A nanobody against an Arm DNA-binding domain

The nanobody covers a surface of helix, strand and loop on an Arm DNA-binding domain-containing protein from Flavobacteriaceae. Hydrophobic side chains lie there among charged ones, including several lysines. Nothing here has been measured: every structure and every effect on binding is a computed prediction.

Target sequence: MQTNSTFSVLFFTRKPRGKSKNHSVYARVTINGKCSEISLKRSVSLNNWDSHKGRALGNNEKARVLNLYLDRVYNKFLDCHKQLIEEGISL

Starting nanobody: QVQLQESGGGLVQAGGSLRLSCAASEHSIIFYDLGWFRQAPGKEREFVAAIDASDGSTYYADSVKGRFTISRDNAKRTQYLQMSSLKPEDTAVYYCAADLALEISTDPDEWDYWGQGTQVTVSS

Here is the predicted structure of the unmutated complex.
């Protein structure tokens, strides 16, 4: 059963300034159509990023560590959303 | 880009009370853990208090437990530090901070965003 409030998170990358090959990882959090974009202060090369899944590619330690971090960030944002509902706050 | 601004500092007598406020520039602040640090002249910036964004858990330095209370009002994008039973050793510049960490840290180097600071002076 869905709640009356919508919530989604998309992890995506942005091109670096300059010539770095590593892209910055961001989260786009959308609650009831209102969007916030947050830098996660992490980077990944474009070749190692799956834009459809919003996750790092590969069976290596760097990918595993980044994807665990993204999962924990998602859960933190979900809990923040639950807190807002309990407080009756609209974004 | 989160911007933070402290207010409410000033001169107060020992045993007195003071409430500090920290306002944030963006609604995205609701996803950040919020905290307070302080720095007395000649000393390193030290942890005072923090509040977790996800469950509202609060954390305090031993030196302020029972005297200081951190809180947040997400609707106003503001956090507060209520200080009671103030002592001269609480004299410092107080900084609010925000971080998108998964766990609260007492190390100031782990916090990404900072206010400019507000002076609190406790006279004996």
């Amino acid at each position: 059963m869905q709640t009356n409030s919508t919530f989604s998170v998309l992890f995506f990358t942005r091109k670096p300034r300059g010539k770095s090959k590593n892209h910055s990882v961001y989260a786009r959090v959308t609650i009831n159509g209102k969007c916030s974009e947050i830098s996660l202060k992490r980077s990944v090369s474009l070749n190692n990023w799956d834009s459809h899944k919003g996750r790092a590619l590969g069976n290596n330690e760097k990918a595993r560590v980044l994807n665990l971090y993204l999962d924990r960030v998602y859960n933190k944002f979900l809990d923040c959303h639950k807190q807002l509902i309990e407080e009756g706050i609209s974004l | 880009q989160v911007q933070l601004q402290e207010s409410g500092g000033g001169l107060v007598q020992a045993g007195g009370s003071l409430r500090l406020s920290c306002a944030a520039s963006e609604h995205s602040i609701i996803f950040y853990d919020l905290g307070w640090f302080r720095q007395a002249p000649g000393k390193e910036r030290e942890f005072v208090a923090a509040i977790d964004a996800s469950d509202g858990s609060t954390y305090y330095a031993d030196s302020v437990k029972g005297r200081f209370t951190i809180s947040r009002d997400n609707a106003k994008r503001t956090q507060y530090l209520q200080m009671s039973s103030l002592k001269p050793e609480d004299t410092a510049v107080y900084y609010c901070a925000a971080d998108l960490a998964l766990e609260i840290s007492t190390d100031p180097d782990e916090w990404d965003y900072w206010g400019q600071g507000t002076q609190v002076t406790v006279s004996s």

Numbering runs sequentially along each chain, without an antibody scheme. At the start, the binder's Ile30 and Phe31 in CDR1 and Leu100 and Leu102 in CDR3 lie against largely hydrophobic patches. Its Asp33 and Asp52 form salt bridges with the target's Lys76, and its Asp112 forms one with the target's Lys41. Each step makes substitutions in the binder and is compared with the reference, the best design so far.

Q: If L102Q were adopted in step 1, would it be worth keeping?

A: No, predicted binding declines. Leu102 in CDR3 rests against the target's helical Tyr69, Arg72 and Val73, whereas glutamine keeps only Tyr69. A polar amide probably suits this greasy patch less well. The binder's Asp112 also loses its salt bridge, and the starting design remains the reference.

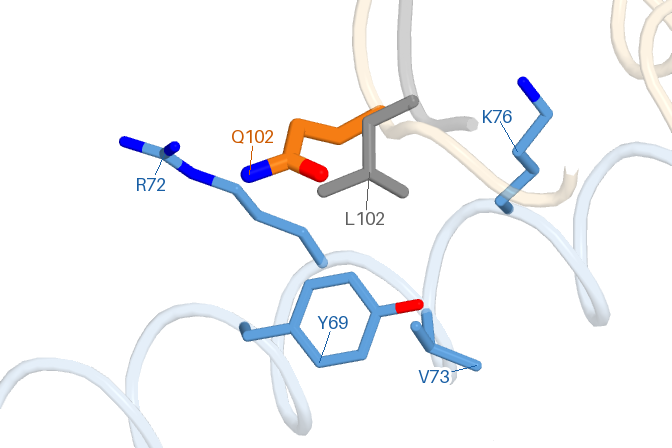
L102Q, with the old side chain in gray, the new one in orange and the target's Tyr69, Arg72, Val73 and Lys76 in blue. In every panel, a dashed line is a polar contact in that particular model; the description keeps to bonds found in a majority of the models.

Q: How would Y32A, in step 2, change the binder's engagement with the target?

A: It weakens predicted engagement and is dropped. Tyr32 in CDR1 only grazes the target's Ile38, and alanine makes no lasting contact. Elsewhere, the binder's Leu102 leaves the target's Val73 and the Asp112 salt bridge goes, so the ring may help support the neighbouring binding loop.

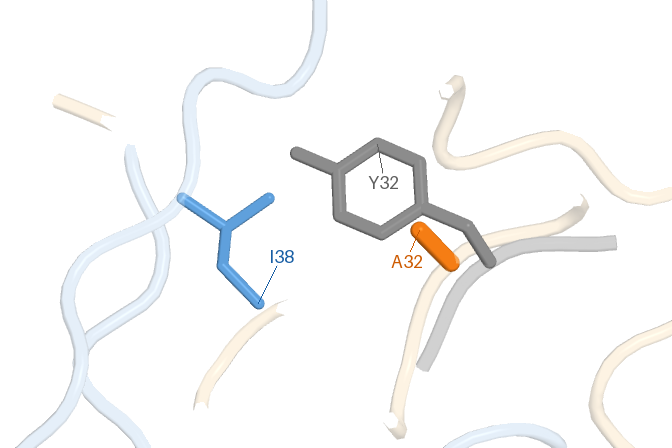
Y32A beside the target's Ile38.

Q: Is binding preserved, improved or reduced following S54Y in step 3?

A: Greatly reduced, the prediction says. Ser54 in CDR2 lightly brushes the target's Lys76, Asp79, Cys80 and Gln83. With tyrosine, the binder cannot be placed reliably on the target. The ring may be too bulky so close to the helix, and serine stays.

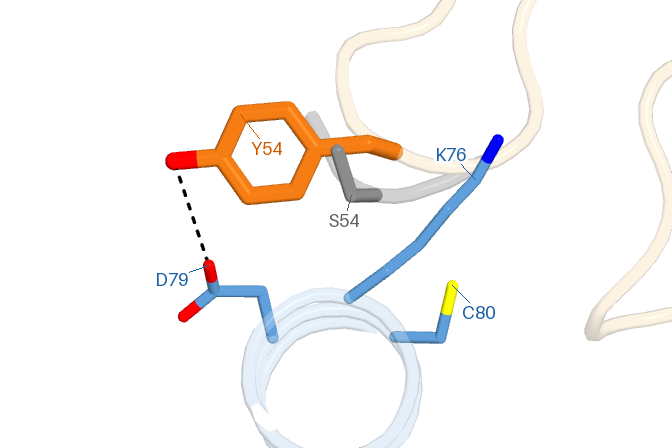
S54Y with the target's Lys76, Asp79 and Cys80.

Q: Would I30V be worth adopting in step 4?

A: Yes, predicted binding improves, and this design becomes the reference. Val30 in CDR1 meets the target's Leu84 and Leu91 just as isoleucine does, with a slightly smaller hydrophobic side chain. The contacts do not explain the gain. The Asp112 salt bridge disappears here too, so its loss alone need not mean a poorer design.

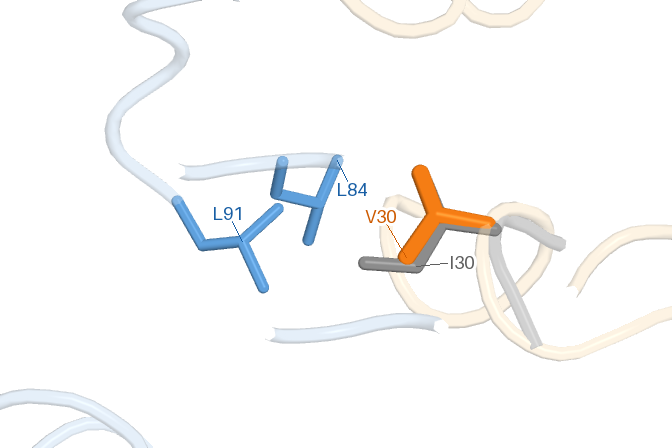
I30V against the target's Leu84 and Leu91.

Q: What would L102N/D112S do to engagement in step 5?

A: The pair weakens modelled engagement and is set aside. In CDR3, Asn102 merely skims the target's Arg72, giving up leucine's packing on Tyr69, Val73 and Lys76, while Ser112 hardly reaches the Lys41 that aspartate lies against. The binder's Asp52 gains a salt bridge to the target's Lys76, but Ala101 loses its backbone hydrogen bond there. The loss at 102 recalls glutamine, though either substitution could contribute.

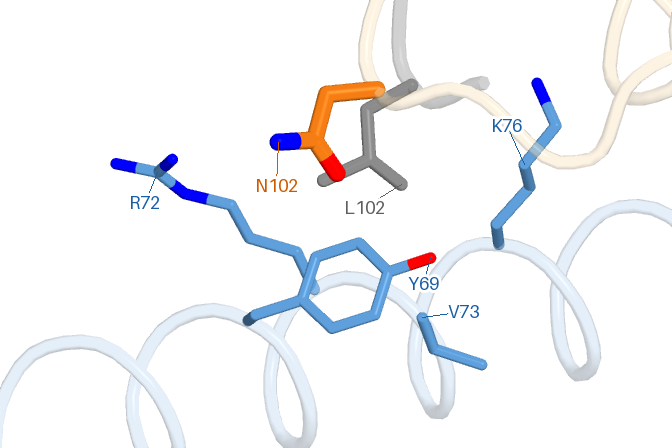
L102N with the target's Tyr69, Arg72, Val73 and Lys76.

Q: Following A53L/L100M in step 6, is binding preserved, improved or reduced?

A: Improved, by prediction, and both substitutions enter the reference. In CDR2, Leu53 presses on the target's Lys76 and Cys80, which alanine scarcely reaches. In CDR3, the longer, flexible Met100 keeps leucine's contacts with the target's Ile38 and Phe77 and adds Val73. The binder also gains salt bridges from Asp52 to the target's Lys76 and from Asp99 to its Lys41, while framework Asn74 loses a hydrogen bond to the target's Glu87. This step alone cannot divide the credit.

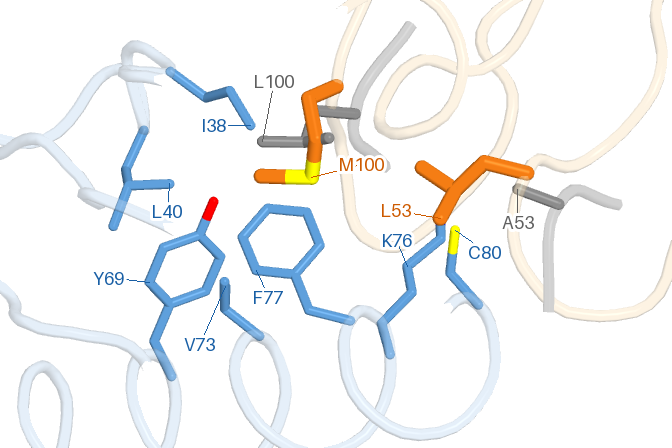
A53L/L100M among target residues including Ile38, Val73, Lys76, Phe77 and Cys80.

Q: If step 7 adopted S54I/A101E, would the pair be worth keeping?

A: No, predicted binding declines sharply. The binder shifts on the target: Ile54 lies on the target's Arg72, Val73 and Lys76, where serine meets only Lys76. Glu101 in CDR3 forms a salt bridge with the target's Lys41, replacing alanine's backbone hydrogen bond to Lys76. In CDR1, His27 moves from the target's Lys34 and Ser36 to Leu84 and Ile89, and Val30 leaves the target's Leu91. The new contacts apparently cannot make up for the displaced ones.

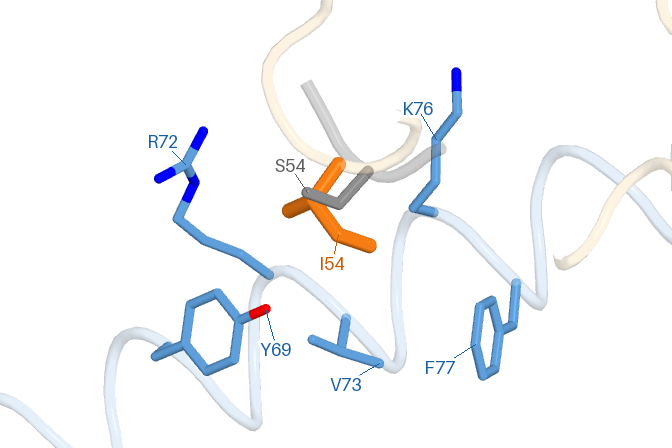
S54I, with the old binder laid onto the new pose, near the target's Arg72, Val73 and Lys76.

Q: How would S54L/D99A alter engagement in step 8?

A: It greatly weakens predicted engagement and is discarded. The pair puts a bulkier side chain where Ser54 meets the target's Lys76, and removes the CDR3 charge that pairs with the target's Lys41. No dependable binding position emerges, and crowding, the lost charge or both could be responsible.

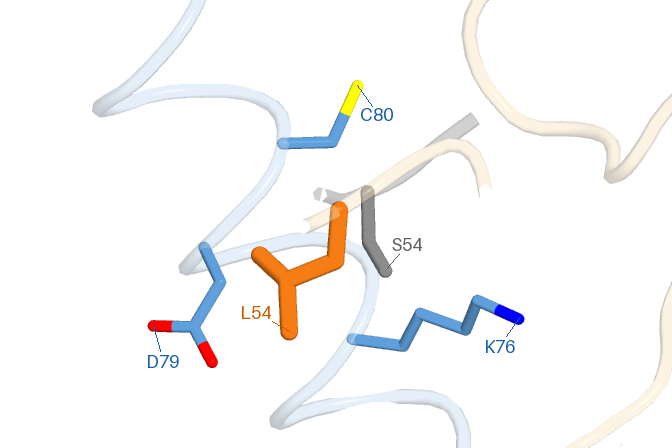
S54L near the target's Lys76, Asp79 and Cys80.

Q: Does L53A in step 9 preserve, improve or reduce binding?

A: It improves predicted binding and gives the new reference. The restored alanine trades leucine's packing on the target's Lys76 and Cys80 for a light touch. Meanwhile the binder's Met100 and Leu102 settle against the target's Lys76, and Asn74 regains its hydrogen bond to the target's Glu87. A small residue at 53 may let the rest sit better. This design differs from that of step 4 only by L100M, so methionine earns the credit for the earlier gain.

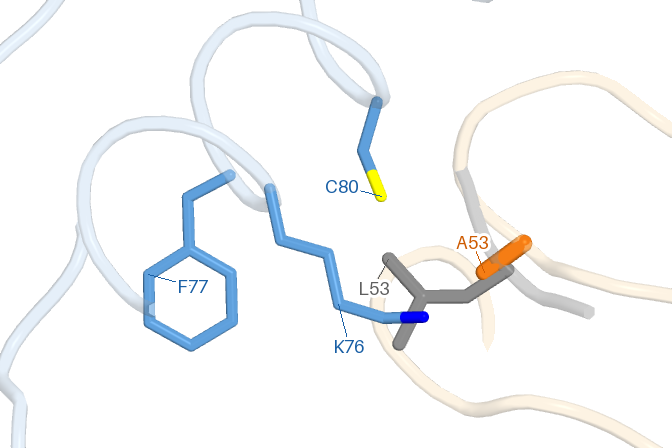
L53A with the target's Lys76, Phe77 and Cys80.

Q: Would L102W merit keeping in step 10?

A: No, computed binding falls steeply. Tryptophan retains only the target's Arg72, losing Tyr69, Val73 and Lys76. The binder's Met100 gains a backbone hydrogen bond to the target's Tyr69, but distant Asn74 parts from the target's Leu84 and Glu87. The broad ring probably fits poorly enough to disturb the wider interface.

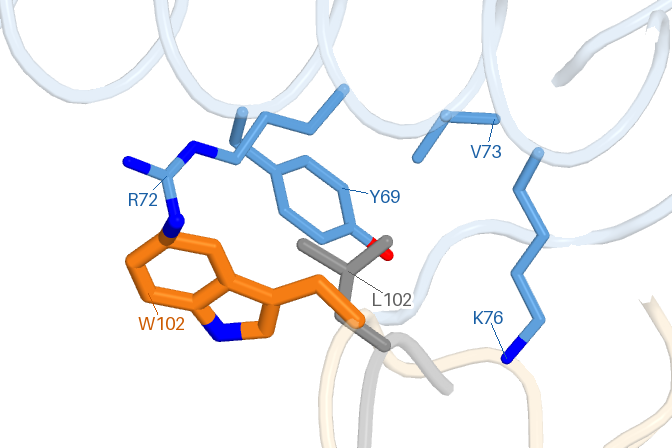
L102W with the target's Tyr69, Arg72, Val73 and Lys76.

Q: How would engagement respond to S54Y/M100R in step 11?

A: It is predicted to weaken greatly, so the reference stands. The model finds no trustworthy arrangement of the complex. Arginine brings a charge to where methionine lies among the target's Ile38, Val73, Lys76 and Phe77, which seems unfavourable. However, S54Y alone has the same effect in step 3, so arginine's own cost is unknown.

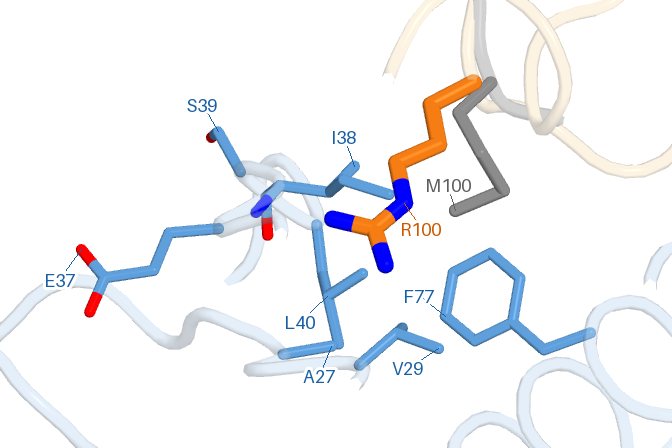
M100R, with the variant laid onto the earlier design's pose, near target residues including Val29, Ile38, Leu40 and Phe77.

Q: Is binding preserved, improved or reduced after D33L in step 12?

A: Much reduced in the model, and aspartate stays. Asp33 in CDR1 forms a salt bridge with the target's Lys76, while leucine finds no stable contact. The binder's Ala101 also loses its backbone hydrogen bond to that lysine, and Met100 leaves the target's Val73. The acid probably holds Lys76 where CDR3 can use it too.

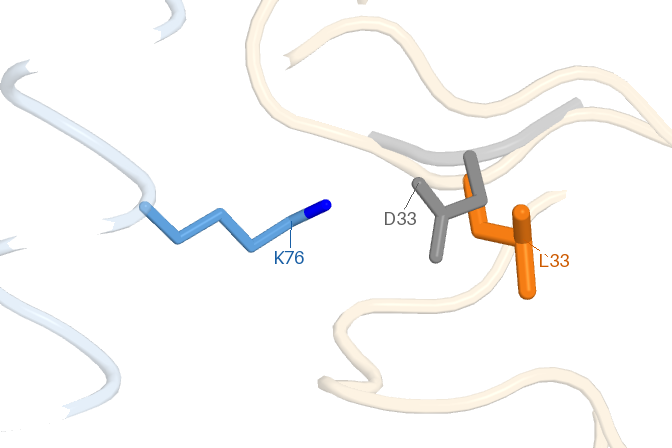
D33L beside the target's Lys76.

Q: If M100L/D112E were adopted in step 13, would it be worth keeping?

A: No, predicted binding drops sharply. Leu100 keeps only the target's Phe77, giving up Ile38, Val73 and Lys76. Glu112 retains the packing and salt bridge that Asp112 makes with the target's Lys41 in this reference. The lost packing points toward position 100, in line with methionine's earlier advantage, but a cost from the longer acid cannot be excluded.

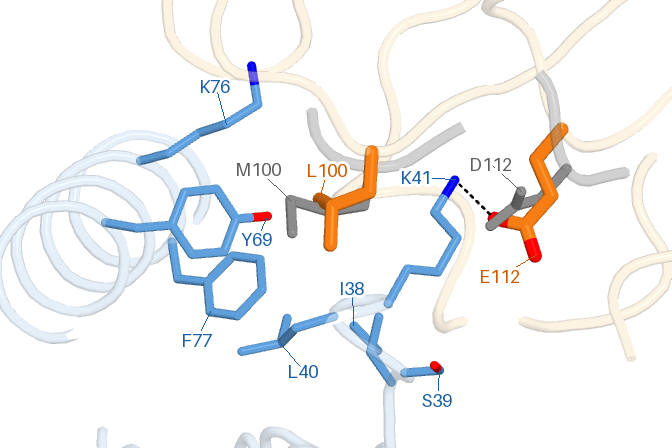
M100L/D112E among target residues including Ile38, Lys41, Lys76 and Phe77.

Q: How would L102I change engagement in step 14?

A: It leaves predicted engagement about the same, and the reference keeps leucine. Isoleucine holds on to the target's Tyr69, Arg72 and Val73, though not Lys76. Its matching size and hydrophobicity probably let it do much the same job.

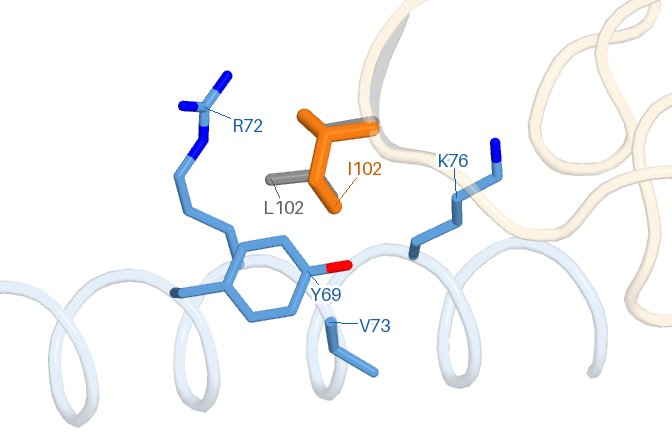
L102I with the target's Tyr69, Arg72, Val73 and Lys76.

Q: With L102T in step 15, is binding preserved, improved or reduced?

A: Sharply reduced, according to the prediction, and threonine is dropped. It touches the same target residues as isoleucine, so those contacts do not explain the gap. Being smaller and carrying a hydroxyl, it may bury less hydrophobic surface. The binder's Met100 also slips off the target's Val73.

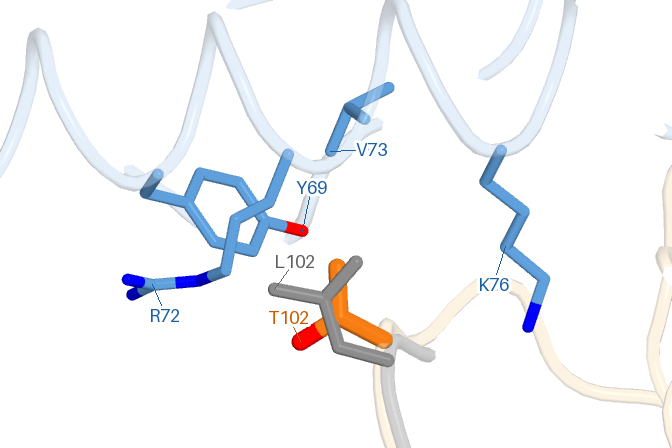
L102T with the target's Tyr69, Arg72, Val73 and Lys76.

Q: Would S54N be worth keeping in step 16?

A: No, modelled binding declines greatly. Asparagine packs against and hydrogen bonds to the target's Lys76 and Asp79, which serine only brushes. These added contacts leave the decline unexplained, although every replacement tried at 54 is larger than serine, which hints at limited room.

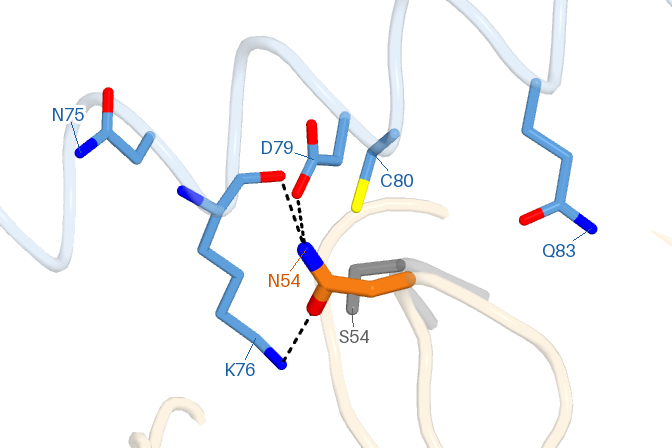
S54N near the target's Asn75, Lys76, Asp79, Cys80 and Gln83.

Q: What would M100Y do to engagement in step 17?

A: Predicted engagement is essentially unchanged, so methionine stays. Tyrosine keeps the target's Ile38, Val73, Lys76 and Phe77, reaches Leu40 and adds a backbone hydrogen bond with Lys41. This site seems to have room for a ring, but the extra contacts bring no clear benefit.

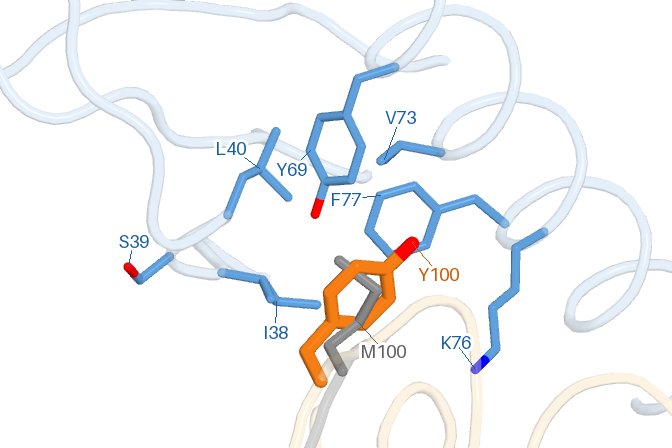
M100Y among target residues including Ile38, Leu40, Val73, Lys76 and Phe77.

The best design overall is the reference from step 9, which differs from the start by I30V/L100M. It is predicted to bind far better, and its interface is modelled with confidence.

Final nanobody: QVQLQESGGGLVQAGGSLRLSCAASEHSIVFYDLGWFRQAPGKEREFVAAIDASDGSTYYADSVKGRFTISRDNAKRTQYLQMSSLKPEDTAVYYCAADMALEISTDPDEWDYWGQGTQVTVSS

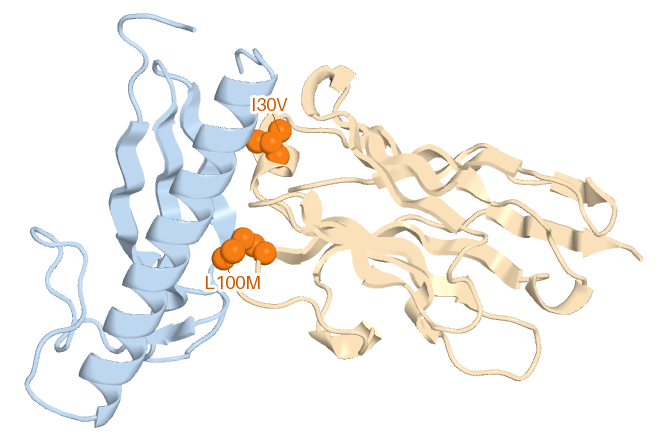
The final complex, with the target in pale blue, the binder in pale orange and the I30V/L100M side chains as orange spheres.

Against this target, the predictions favor well-fitted hydrophobic side chains. At binder position 100, methionine or tyrosine spans the target's Ile38, Val73 and Phe77 better than leucine. At 102, leucine or isoleucine suits the target's Tyr69, Arg72 and Val73, while polar residues and tryptophan are best avoided. Valine is preferred to isoleucine at 30, against the target's Leu84 and Leu91, and Tyr32 is worth retaining. The binder's Phe31, never varied, covers a broad patch that includes the target's Val29, Ile31 and Phe77.

The predictions also favor keeping Asp33 paired with the target's Lys76, which the binder's Asp52 and the backbone of Ala101 engage as well. The binder's Asp99 and Asp112 pair with the target's Lys41, though neither is tested alone. In CDR2, the small Ala53 and Ser54 are favored, and larger residues there are best avoided even when they add contacts.